# A helical minibinder against HupD

HupD is a bacterial hydrogenase expression/formation protein. The site considered here consists of two helical stretches and their adjoining loops, which form a hydrophobic patch bordered by acidic residues.

Target sequence: MCHFVGKKRLMRIMVLGIGNILMTDEGIGVRVVQELESRFRFPDSVEMVDGGTSGMELLEPMMDLDHLIVVDAVRSGDPAGTLIRLEDDEVPALFQTRLSPHQLGLSDVLATLKLAGGFPKHLVLLGCEPKSLETHMGLSDAVEAQVEPLIDAALKELSAIGVTPLSGMA

Starting minibinder, 65 residues: SREAMRARRRDIFLRLLKQVKSPKAKADWYREFEEFMASPDGDNSPLFYAPIMRLVRYIQENMNQ

Predicted structure:
């Protein structure tokens, strides 16, 4: 992974929140990334992205990432608020069987990157089972309770790859 | 910048083009892309993804060969 002698390449890390904040719990991924951005400052190697319902617009920024951490609502048939962690090829595999409209764009981007040779070297999806997907801004109580655990999970993933928040609040 | 963005888009397309087996098809796809990039549409971000998806679809349909 080191590519240079005498010159250090900056790792490219993205924490991506996706989902529709107008659809209750589909907004959990965006909410977590917004909270991370507001509460912490990170090294230049880390990009916090509010992806919303973006599709192929994510292609260019996601090319050749060293690490991608995605936060999103994931329906797995478990009780509302259940957290799930998937990594690498488990993520595209999930999208083959369970796909929401906003995940369709991400699925296309990941497939394109796989073909182009720019797929993230390491991919983690931090998912939360939704309670409600009705048209409404704000999270259900069950999913709101998972905002802090998901923030902690994202920080844990970053810590595992040698990244900690810089001192002080954002 | 416009120049950096166009270079990035070309890089993506060329990486995908490596998956095309037929030299004739590869040349045809490259020509189509260059014509797109030379047109006003080549500077329009939403329009860039259409030729990308067409190429991806072609590659996927031909992967078993």
């Amino acid at each position: 992974m080191c590519h240079f002698v005498g010159k250090k390449r900056l790792m490219r890390i993205m924490v991506l929140g996706i989902g529709n904040i107008l659809m209750t719990d589909e907004g959990i991924g965006v909410r977590v990334v917004q909270e991370l951005e507001s509460r912490f400052r990170f090294p230049d190697s880390v990009e916090m992205v509010d992806g919303g319902t973006s599709g192929m617009e994510l292609l260019e920024p996601m090319m050749d990432l060293d690490h991608l951490i995605v936060v999103d609502a994931v329906r797995s048939g478990d009780p509302a608020g259940t957290l799930i962690r998937l990594e690498d090829d488990e993520v595209p595999a999930l999208f083959q069987t369970r796909l929401s409209p906003h995940q369709l764009g991400l699925s296309d981007v990941l497939a394109t990157l796989k073909l182009a040779g720019g797929f993230p070297k390491h991919l983690v999806l931090l998912g939360c089972e939704p309670k409600s997907l009705e048209t409404h801004m704000g999270l259900s109580d069950a999913v709101e309770a998972q905002v802090e655990p998901l923030i902690d999970a994202a920080l844990k993933e970053l810590s595992a790859i040698g990244v900690t928040p810089l001192s002080g609040m954002a | 910048s416009r120049e950096a963005m166009r270079a990035r888009r070309r890089d993506i397309f060329l990486r995908l083009l490596k998956q095309v087996k037929s030299p004739k098809a590869k040349a045809d796809w490259y020509r189509e892309f260059e014509e797109f990039m030379a047109s006003p549409d080549g500077d329009n971000s939403p329009l860039f993804y259409a030729p990308i998806m067409r190429l991806v679809r072609y590659i996927q349909e031909n992967m078993n060969q």

From the binder's first helix, I12 and L16 met the patch around target L59, M63, T112, L115 and A116, while R9 and R15 paired with target E60 and D64. The third helix laid Y49, M53, V56 and I59 along a track from target M56 to L115. All structures and binding changes described here were computed, and none was measured. Each round started from the best design so far.

## The surface around target M56, L59 and E60

The first round made I12M, and the binder was predicted to hold the target more loosely. Methionine reached the same target residues from helix 1 as isoleucine had, L59 and M63, so the contacts did not explain the loss. Perhaps the stiffer, branched isoleucine fitted that spot more snugly. I12 stayed.

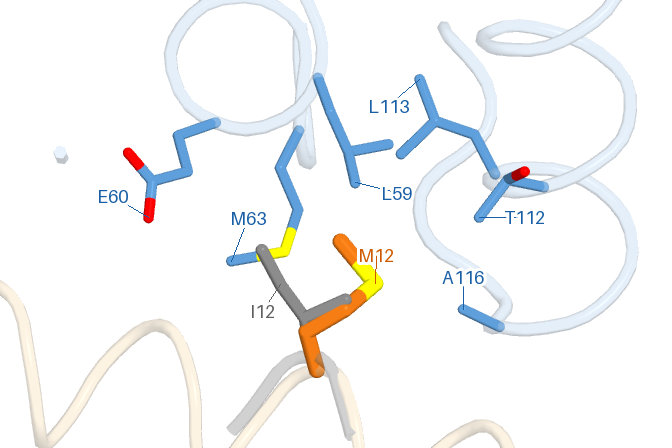
Binder I12M, with the old side chain gray, the new one orange, and target residues including L59 and M63 blue. Here and below, any dashes link polar atoms that lie close in one sampled model; the text follows the consensus of the predictions, so the two can differ.

Introduced into helix 3, F48Y was a neutral change for predicted binding. The phenylalanine had only grazed target E60, and the tyrosine found no lasting partner. Binder M5, R8 and Y49 settled against target E60 while binder L16 left target T112, with no evident net benefit. The mutation was not kept.

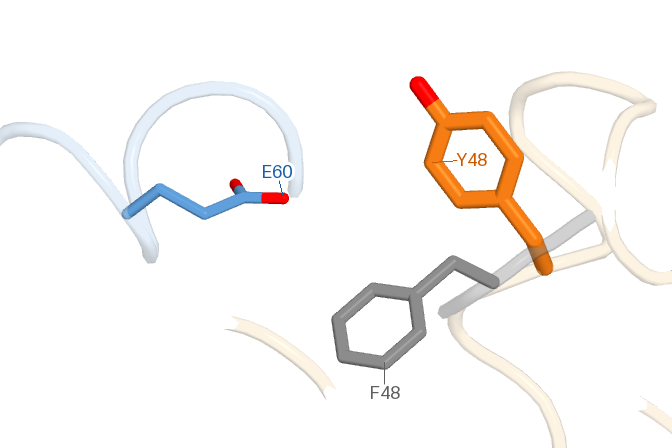
Binder F48Y beside target E60.

The Y49N variant was predicted to bind less avidly than the best design so far. The tyrosine had rested against target M56, E57 and L59 and hydrogen-bonded to E60, whereas asparagine managed only a hydrogen bond to the backbone of target M56. Other contacts came and went, but the simplest reading is that a small amide could not replace the ring's broad surface.

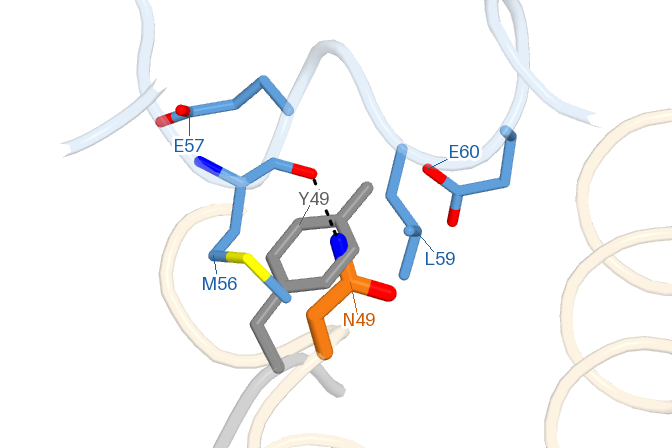
Binder Y49N with target M56, E57, L59 and E60.

With I52R, there was reason to expect much weaker binding. The isoleucine had lightly brushed target M56, L59 and T112. Arginine lay against target L59 and formed a salt bridge with E60, but binder Y49 lost its contact with that leucine and its hydrogen bond to that glutamate. The long, charged side chain probably intruded on its neighbor's place, and it was discarded.

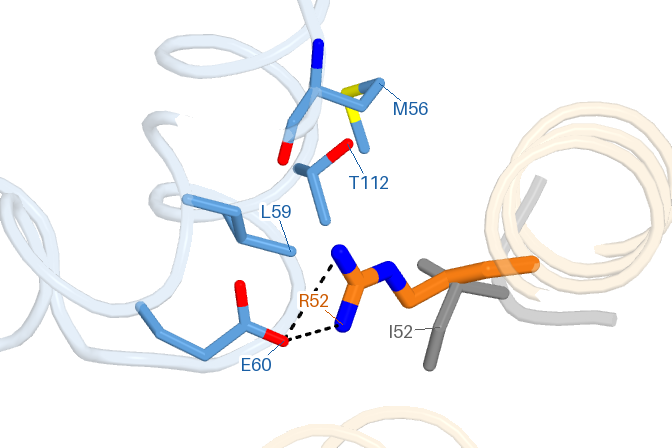
Binder I52R among target M56, L59, E60 and T112.

Y49R in the binder weakened modelled binding. Arginine still lay along target M56 and E57, but it gave up the contact with L59 and the hydrogen bond to E60. A positive charge might seem suited to two nearby glutamates, yet no salt bridge formed, and the tyrosine was retained.

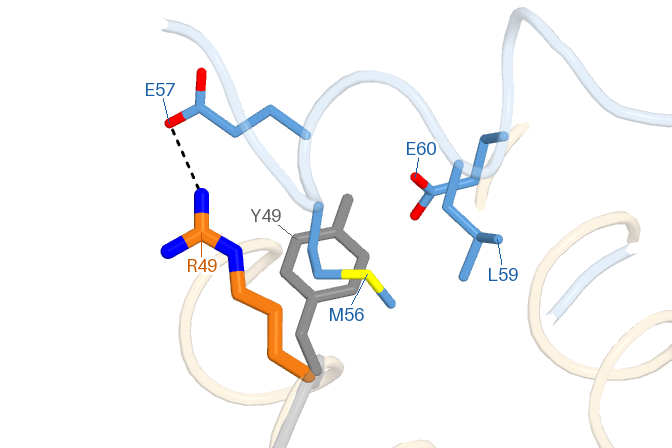
Binder Y49R with target M56, E57, L59 and E60.

For M5L and K18R, made together in helix 1, the computed verdict was steady binding. Leucine skimmed target E60 just as methionine had, and neither residue at binder position 18 engaged the target. Both were conservative swaps outside the core of the interface, and neither was carried forward.

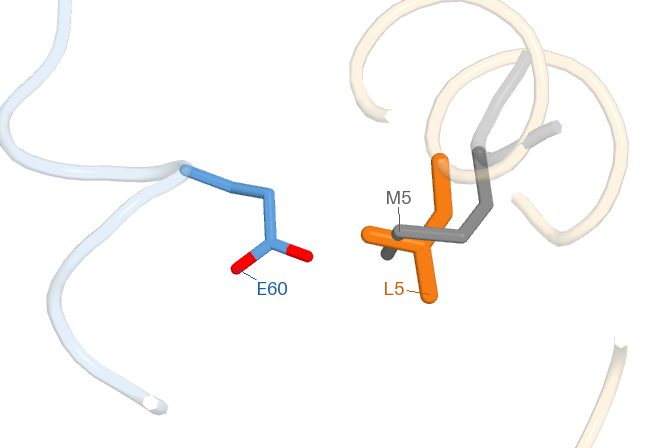
Binder M5L near target E60.

As for I52L, the binder was predicted to hold the target about as well as before. Leucine made the same glancing contacts with target M56, L59 and T112, although binder V56 slipped off target L115. Set beside the arginine result, this suggested that position 52 suits a medium-sized aliphatic residue. The starting sequence remained the best design so far.

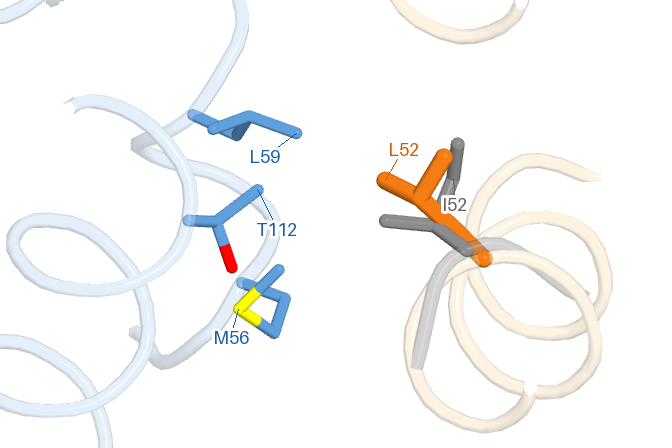
Binder I52L with target M56, L59 and T112.

## Helix 3 between target M56 and D108

Introduced into the binder, M53L was a predicted improvement. Leucine sat against target M56 and D108, as methionine had, and the salt bridges from binder R9 and R15 actually dropped out, so the contacts offered no clear explanation. Leucine may fill the same space with less flexibility to lose on binding. This variant became the best design so far.

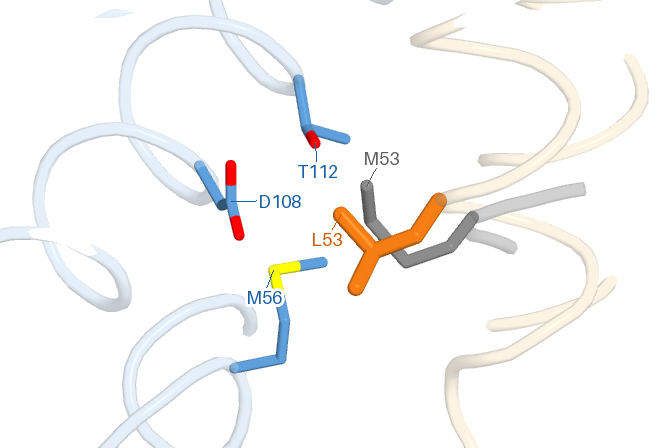
Binder M53L with target M56, D108 and T112.

The variant combining Y49K and R57E was expected to bind far less avidly. Lysine kept target M56 and paired with target E57, but lost L59. At binder position 57, a salt bridge to target D108 vanished as the charge was reversed, and binder L53 also came away from that aspartate. Either mutation could have done the damage, and both were dropped.

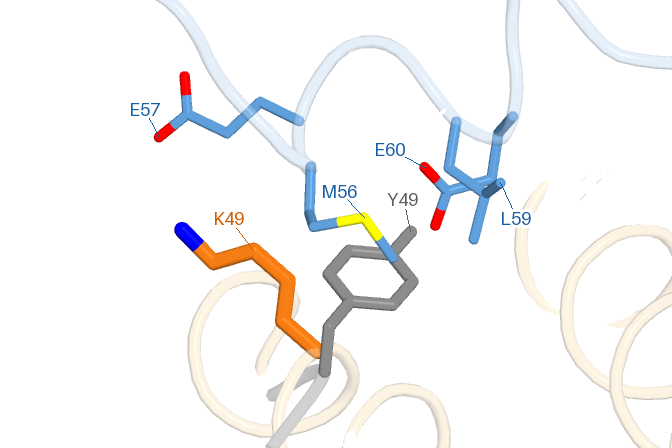
Binder Y49K with target M56, E57, L59 and E60.

## The periphery, on helices 1 and 2

M5R was expected to make binding neither stronger nor weaker. In this background the methionine had no stable contact, and arginine only just reached target E60. A complementary charge that formed no salt bridge apparently added little, and the variant was set aside.

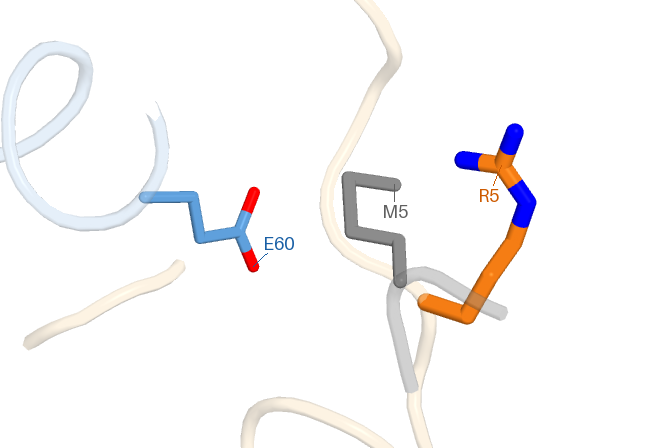
Binder M5R near target E60.

The next round paired M5R with M37Q, and together they strengthened predicted binding. Neither position held a contact with the target before or after, leaving the gain unexplained by the interface. Since M5R alone had been neutral, the benefit presumably came from M37Q in helix 2 or from the combination. Both mutations joined M53L in the best design so far.

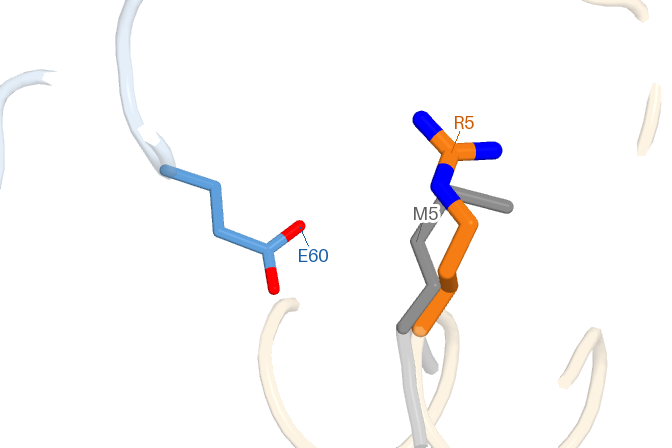
Binder M5R, one of this round's two mutations, with target E60.

## Helix 3 along the track from target M56 to L115

The computed verdict on binder V56M was little change in binding. Valine had leaned on target T112 and L115; methionine kept T112 and exchanged L115 for D108 and A111. Binder I52 also closed on target L59. The longer side chain seemed to move the packing without improving it, so valine stayed.

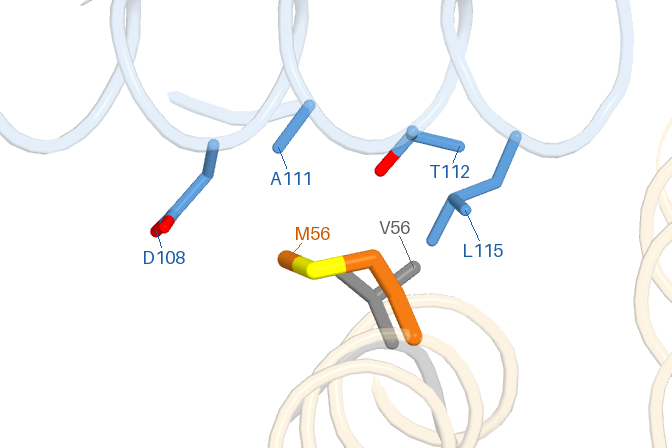
Binder V56M with target D108, A111, T112 and L115.

With R57D and M63A, the binder was predicted to hold the target more loosely. Aspartate could not maintain the arginine's salt bridge to target D108, and alanine lost the faint contact between binder M63 and target L115. The salt bridge looked the more substantial loss, although this round could not separate the two. Neither was kept.

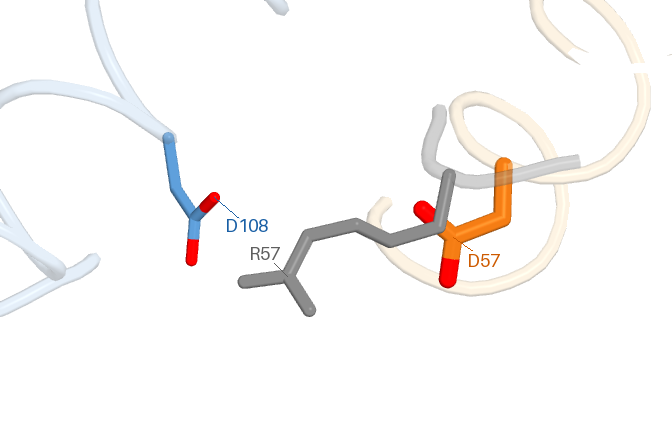
Binder R57D opposite target D108.

Introduced next, L53K was a setback for modelled binding. Leucine had rested against target D108, but lysine lay against target M56 instead of pairing with the aspartate. Binder R57 lost its own bridge to target D108, and renewed contacts from binder R15 to target M63 and D64 evidently did not compensate. Position 53 appeared to prefer a hydrophobic residue even beside an acid.

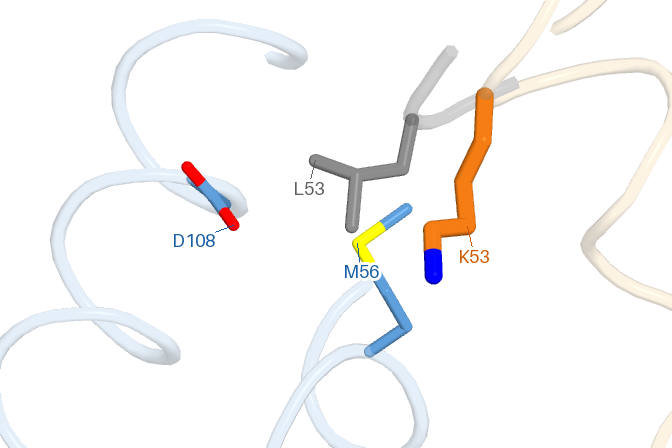
Binder L53K with target M56 and D108.

The Y49M variant was predicted to bind far less avidly than the best design so far. Methionine preserved the contacts with target M56 and L59, but further along the helix, binder L53 and R57 let go of target D108, and binder V56 left target T112. Helix 1 gained some contacts meanwhile. The rigid tyrosine ring may help seat helix 3 in a way that hydrophobicity alone cannot, and it stayed.

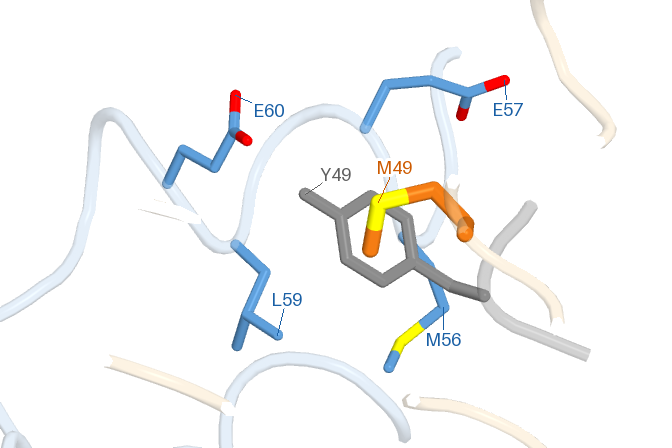
Binder Y49M with target M56, E57, L59 and E60.

## The acidic rim and the flanks of helix 3

For R8N, there was reason to expect essentially unchanged binding. Arginine had lain against target E60, and asparagine did the same while adding a hydrogen bond to it. Such bonds often earn little at an exposed edge, where water competes for them. The mutation was not adopted.

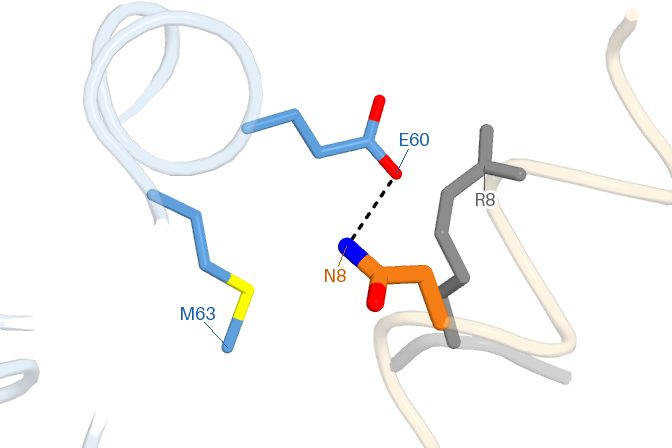
Binder R8N with target E60 and M63.

R57P together with I59V greatly weakened predicted binding. Proline removed the salt bridge to target D108, while valine maintained the contact with target L115, which binder Q60 and M63 now also reached. Proline lacks the backbone amide hydrogen that a helix relies on, making it the likelier cause, but neither mutation was tested alone. Both were rejected.

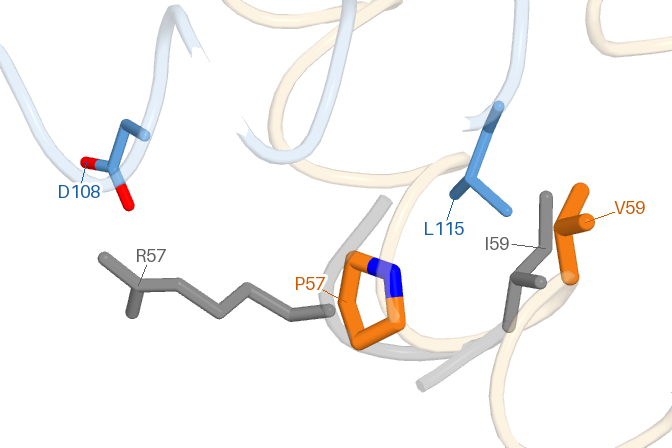
Binder R57P and I59V with target D108 and L115.

On P51F, the computed verdict was improved binding. Neither proline nor phenylalanine made a lasting contact with the target. Elsewhere, binder R9 and R15 regained their salt bridges to target E60 and D64, while binder Y49 lost touch with target L59. The effect was presumably indirect: removing a proline from helix 3, or adding the ring, may have adjusted how the helices sat together. The mutation was kept.

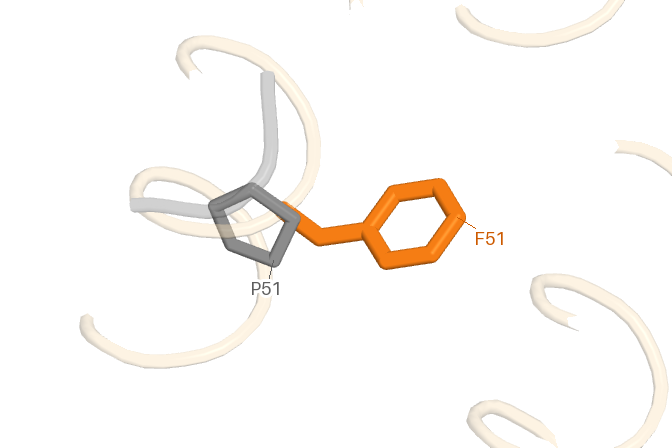
Binder P51F, with no target residue close enough to be drawn.

## What HupD asks of a binder

The best design overall carried M5R, M37Q, P51F and M53L. It was predicted to bind far better than the starting design, with a confidently modelled interface.

Final sequence: SREARRARRRDIFLRLLKQVKSPKAKADWYREFEEFQASPDGDNSPLFYAFILRLVRYIQENMNQ

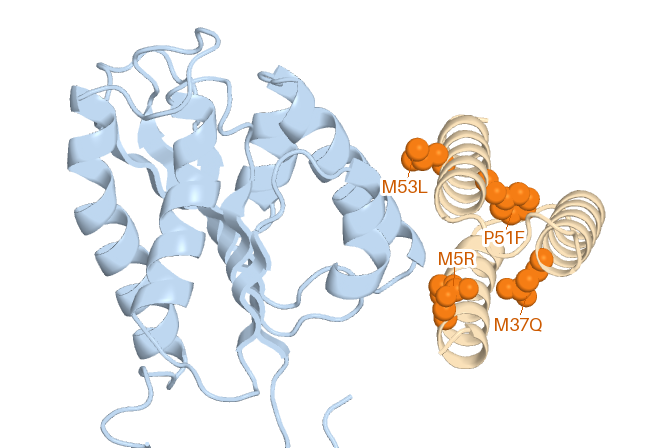
The whole final complex, with the target pale blue, the binder pale orange, and the side chains changed by M5R, M37Q, P51F and M53L as orange spheres.

The predictions favor a hydrophobic face built from two binder helices. On helix 3, they favor tyrosine at 49, lying over target M56 and E57 within hydrogen-bonding reach of E60; asparagine, arginine and methionine all fell short. They prefer leucine at binder position 53, and accept isoleucine or leucine at 52 and valine or methionine at 56. On helix 1, they prefer isoleucine to methionine at 12, against target L59 and M63. Binder L16, Q19 and I59 completed the interface around target L115, though none was tested individually.

Around that face, the favored design placed binder R8 and R9 at target E60, R15 at target D64, and R57 at target D108. Asparagine served about as well at position 8. Every variant lacking R57 fared worse, which argues for keeping it, although each carried a second mutation.

The predictions discourage positive charges at binder positions 52 and 53, however close the target's acids look, and probably acids or proline at 57. They also favor looking beyond the contact surface, since three of the four retained mutations made no stable contact with HupD.